Minibinder swaps against a Caulobacteraceae DUF4325 protein

The target was a DUF4325 domain-containing protein from Caulobacteraceae. Its site combined a hydrophobic helical surface, edged by charged residues, with several neighbouring loops.

Target sequence: MALDAQTTIQLARDYSAYPAGRYPEDGPYNGQKFRDRYLMPALKRAERVVVDIDGIATLPSSFWEEVWGGLVRKAKLSETTIRERFQVTTTDEDLTNFVNIAWKFVSEEQGRQEKAA

Starting 80-residue minibinder: SSSSPEAEALREEYRFSERRQARRYLARQAAAGQSSASEEERQAVAQMGDFMSREIFLEGFGGDEEALEQFLARMGVTLN

Structure prediction before any mutation:
Amino acid sequence: MALDAQTTIQLARDYSAYPAGRYPEDGPYNGQKFRDRYLMPALKRAERVVVDIDGIATLPSSFWEEVWGGLVRKAKLSETTIRERFQVTTTDEDLTNFVNIAWKFVSEEQGRQEKAA
Amino acid sequence: SSSSPEAEALREEYRFSERRQARRYLARQAAAGQSSASEEERQAVAQMGDFMSREIFLEGFGGDEEALEQFLARMGVTLN
């Protein structure tokens, strides 16, 4: 099955400008849903999945950690694979820290999983 | 789990970024005078009220109490 070179998910427009929580019991625009219904299917369609966070109003830590840490913890992807296949982007200088912290969540969970093995 | 200096620093970095973004959102609302809000937006503002003081909300509105009260009424949110 041939993959597109890249696909872009606009977090604010395609999902929610107000994502929140980890699991369905936390609300409709939770991290588990974004990871499992948006990111993972996109990974099957394209070599690189870009998550563009322009336009978000809020970005709670529980949501963001469940998305990125959850790729390691729940989807069982390695940090190497995640860095190769995903990109987080913004044109808004004030959102740049959220981009950087996504990778810190991945690294932190990867380290936790390695100690547990 | 056990907290490390690195884990603590990460949490603090996120809180700083989250608070800054919330203040930017509130400032934009103060300037725009939005007339309606989705249920999604109303829930997000209510969640801000659970973690941020009224003082921070007021700072987003430049100290304008009336503008803040109009915004909160529009969102259906009460701050304590």

Every binding verdict here, like every structure, came from prediction rather than measurement. Each mutant was made from the current lead, the best design up to that point, and compared with it. Swaps always refer to binder residues.

E6S changed a glutamate in binder helix 1 that had no stable target contact. Predicted affinity was on a par with the starting design. Ser6 hydrogen-bonded to target Glu108, apparently to little effect.

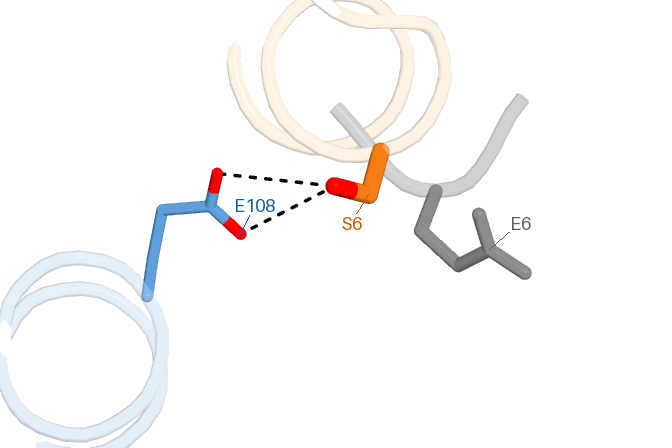
E6S beside target Glu108, with the old side chain gray, the new one orange and target residues blue. Throughout, dashed lines are the polar contacts of just the one model drawn; only those that persist from model to model count as bonds in the text.

Y14L and E18P came together in helix 1. Tyr14 had hydrogen-bonded to the backbone of target Leu59 and nestled against Leu59, Pro60, Ser61, Trp64, Phe98, Ile101 and Phe105, while Glu18 only grazed that patch. Modelled binding deteriorated sharply. The mutant could not be placed reliably, so its contacts were unknown. Losing the buried ring or disrupting the helix with proline could each have been responsible.

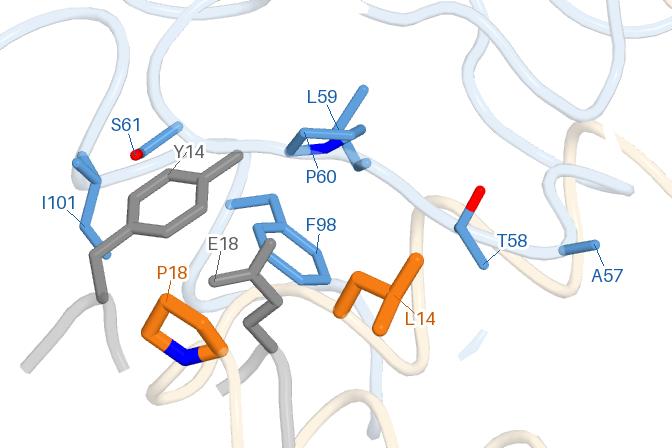
Y14L and E18P laid onto the earlier pose, near target Leu59, Pro60, Phe98 and Ile101.

A7S and Q21L also altered helix 1. Ala7 had brushed target Glu108, and Gln21 had hydrogen-bonded to the target backbone at Ile56 and Ala57 while lying against Leu95 and Phe98. Computed affinity stood above that of the starting design, and this mutant became the current lead. Ser7 hydrogen-bonded to target Glu108, Leu21 packed against target Ala57, Thr58, Leu95 and Phe98, and binder Arg20 gained a salt bridge to target Asp94. Leucine plausibly suited this largely nonpolar pocket, but neither swap was tested alone.

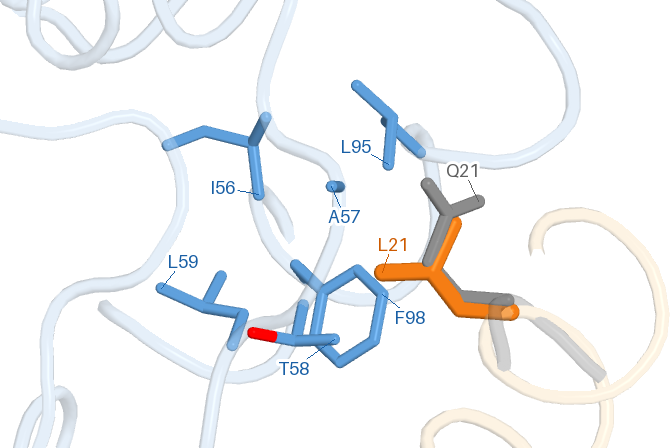
Q21L among target Ile56, Ala57, Thr58, Leu95 and Phe98.

E40R reversed a charge in helix 2, where Glu40 had hydrogen-bonded to target Ser16 and rested on Tyr18 and Tyr29. The swap rendered the binder less potent in the prediction. Arg40 kept both tyrosine contacts but lost the hydrogen bond. A long, positive side chain may have been a poor match for these loops.

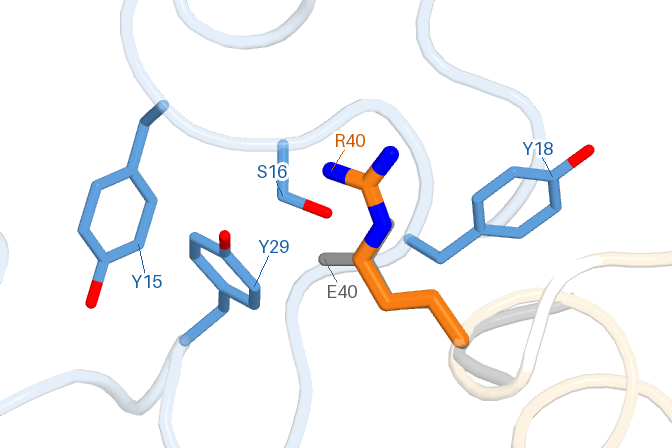
E40R beside target Ser16, Tyr18 and Tyr29.

Y14V with E40R replaced both the tyrosine in the target's hydrophobic patch and the glutamate bonded to target Ser16. This mutant was predicted to bind less avidly than the current lead. Val14 reached only target Ser61, Ile101 and Phe105, without the backbone bond. Arg40 hydrogen-bonded to target Tyr29, and binder Glu18 engaged target Pro60 and Ser61. Valine probably underfilled the patch, though E40R had lost ground alone, leaving valine's share uncertain.

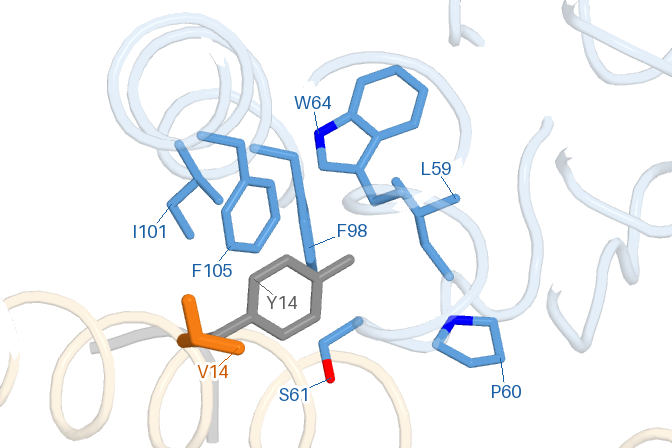
Y14V among target Leu59, Ser61, Trp64, Phe98, Ile101 and Phe105.

R11N removed a helix 1 arginine that formed a salt bridge with target Glu108 but sat near target Arg112. The expectation was that binding would be unchanged. Asn11 made no lasting contact, so a lost attraction and a relieved repulsion may have cancelled.

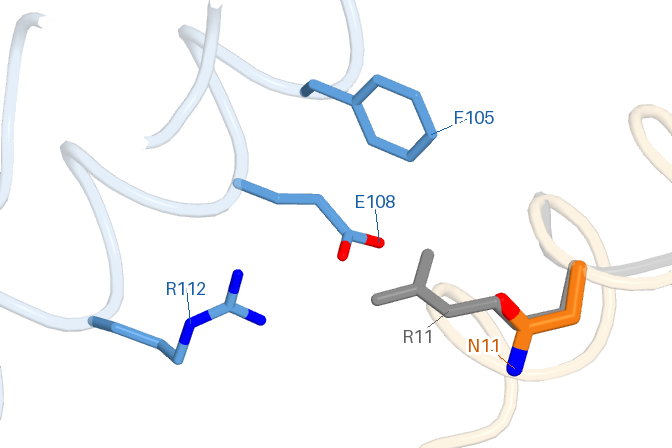
R11N near target Phe105, Glu108 and Arg112.

E13D was paired with E40P. Glu13 in helix 1 had touched target Ile101 and formed a salt bridge with Lys104, while Glu40 lay against target Ser16, Tyr18 and Tyr29. The result was parity in predicted affinity. Asp13 kept the bridge and hydrogen-bonded to target Asn97, Pro40 touched only target Tyr29, and binder Ala44 picked up target Thr58. Either the Ser16 bond was dispensable or the new contacts made up for it.

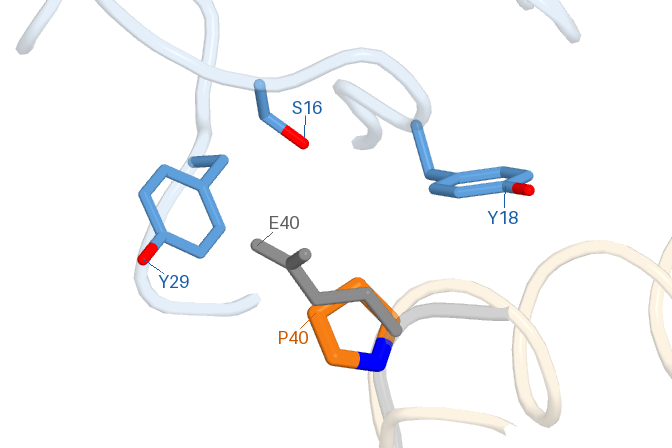
E40P beside target Ser16, Tyr18 and Tyr29.

Q47R replaced a helix 2 glutamine that had only skimmed target Ala20 and Pro60. Modelled binding improved, and the swap joined A7S and Q21L in the current lead. Arg47 packed against target Ala20, while binder Tyr25 lost contact with target Tyr18. Arginine's longer, flexible chain probably reached the loop more fully, and no salt bridge appeared.

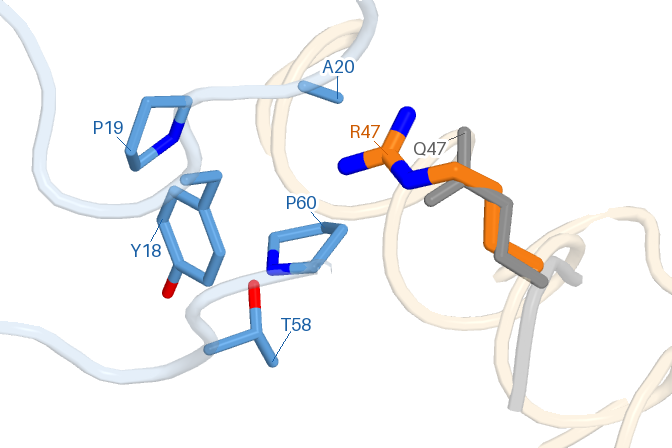
Q47R near target Pro19, Ala20 and Pro60.

S17A removed the hydroxyl from a helix 1 serine that hydrogen-bonded to target Asn97 and leaned on Phe98. Computed affinity stood level with the current lead. Ala17 kept only the Phe98 contact, suggesting that the hydrogen bond contributed little.

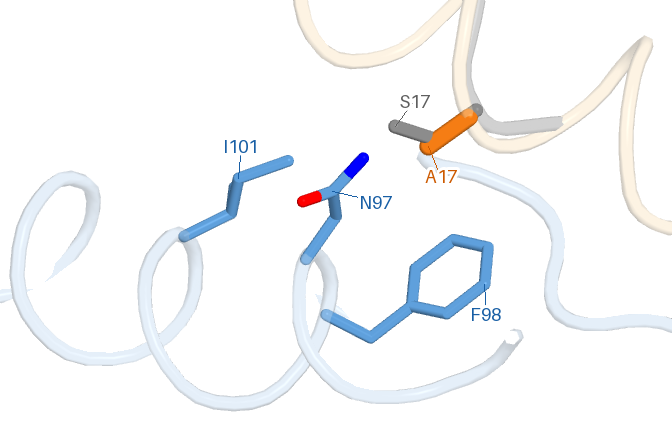
S17A beside target Asn97, Phe98 and Ile101.

E6S and S17N changed the unengaged glutamate and the same serine next to target Asn97 and Phe98. The pair left the binder neither more nor less potent in the model. Ser6 found no regular partner this time. Asn17 kept serine's contacts and added packing against target Asn97, perhaps offset by binder Leu10 losing target Ile101.

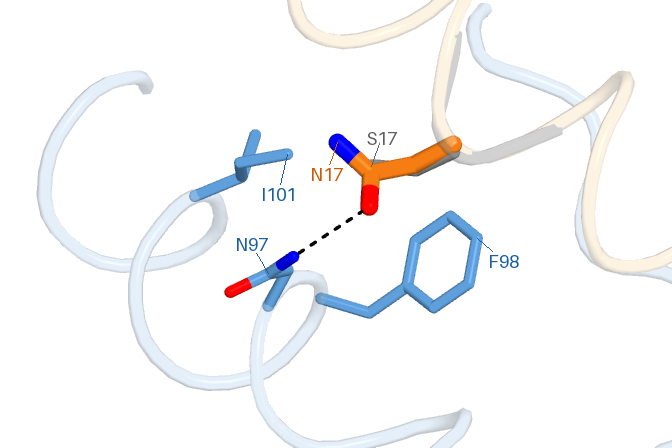
S17N from the double mutant, beside target Asn97, Phe98 and Ile101.

S17N alone then replaced the serine facing target Asn97 and Phe98. The mutant was expected to bind about as well as the current lead. Asn17 made the same contacts and binder Leu10 again left target Ile101, so E6S had apparently masked nothing.

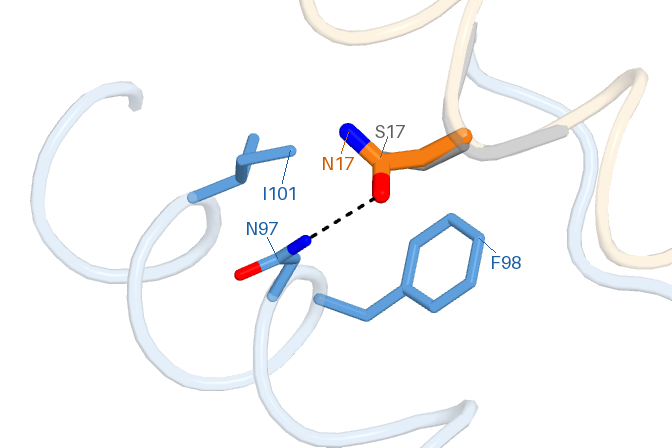
S17N alone, beside target Asn97, Phe98 and Ile101.

S3D changed a serine in the binder's N-terminal loop that had no consistent target partner. The prediction was for unchanged binding. Asp3 found no partner either, its charge probably too remote to matter.

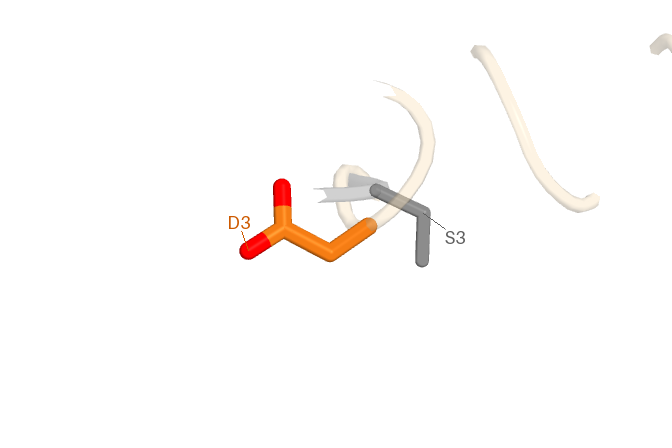
S3D, with no target residue close enough to draw.

R47W put a bulky aromatic ring in place of the arginine lying on target Ala20. It brought a loss of predicted affinity. Trp47 settled on target Pro60 instead, and binder Glu18 hydrogen-bonded to the backbone of target Ser61. These contacts seemingly did not compensate for arginine's fit against the Ala20 loop.

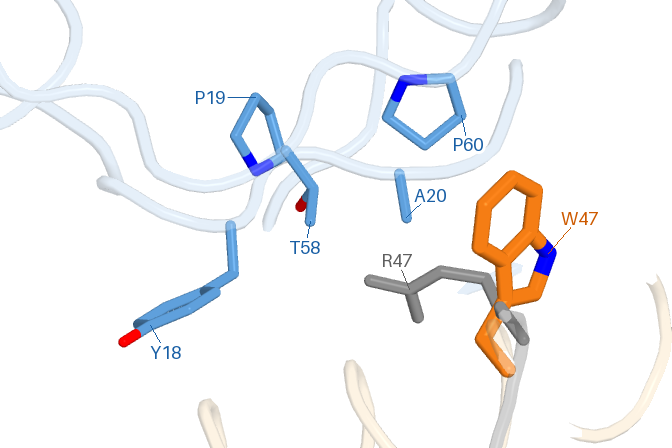
R47W near target Pro19, Ala20 and Pro60.

S3D and D50S changed a loop serine and a helix 2 aspartate, neither in regular contact with the target. Modelled binding held steady. Both replacements stayed out of the interface, consistent with that result.

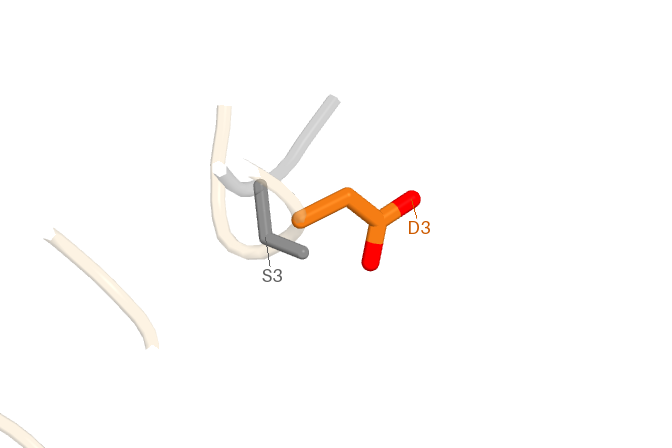
S3D from the double mutant, with no target residue near enough to show.

S17G and A44I replaced the serine at target Asn97 and Phe98 and a helix 2 alanine resting on target Tyr18. Computed affinity fell far below that of the current lead. Gly17 scarcely reached serine's partners, Ile44 still touched target Tyr18, and binder Glu40 lost its bond to target Ser16. Glycine may have loosened the helix and its packing, or isoleucine may have crowded the loop, but the two effects were not separated.

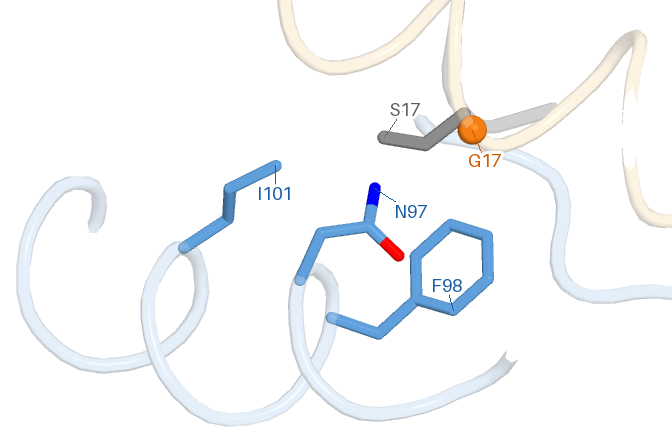
S17G beside target Asn97, Phe98 and Ile101.

S35P and D50S changed a serine in the loop between helices 1 and 2 and the helix 2 aspartate, both without lasting target contacts. The pair was predicted to weaken binding. Neither new residue engaged the target, so contacts did not explain the loss. Since D50S had been tolerated alongside S3D, proline's restriction of the loop was the likelier cause.

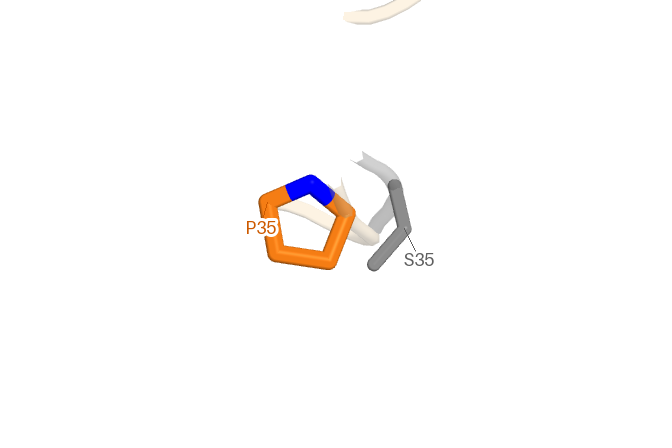
S35P, with no target residue close enough to draw.

The best design overall carried A7S, Q21L and Q47R, and was predicted to bind far better than the start, with a confidently modelled interface.

Final sequence: SSSSPESEALREEYRFSERRLARRYLARQAAAGQSSASEEERQAVARMGDFMSREIFLEGFGGDEEALEQFLARMGVTLN

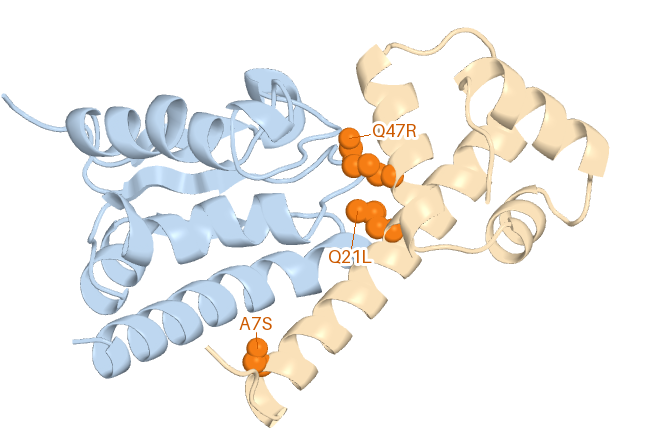
The final complex, with the target pale blue, the binder pale orange and side chains differing from the start as orange spheres.

The predictions favored a binder that covered the target's hydrophobic patch with helix 1. Binder Tyr14 supplied a large ring and a hydrogen bond to the target backbone, flanked by nonpolar Leu10 and Leu21, though Leu21 shared its credit with Ser7 at target Glu108. Around the rim, binder Glu13 paired with target Lys104, and binder Arg20 and Arg24 met the acidic patch of target Asp92 and Asp94. Position 17 accepted serine, alanine or asparagine, all touching target Phe98. On helix 2, the favored design held Glu40 and a small Ala44 against target Tyr18, and arginine outperformed glutamine and tryptophan at position 47.

The predictions argued against arginine at binder position 40 and tryptophan at 47. Less certainly, because the swaps came in pairs, they disfavored smaller aliphatic residues at 14, proline at 18 or 35, glycine at 17 and isoleucine at 44. The swaps tried at positions 3, 6 and 11 made little predicted difference.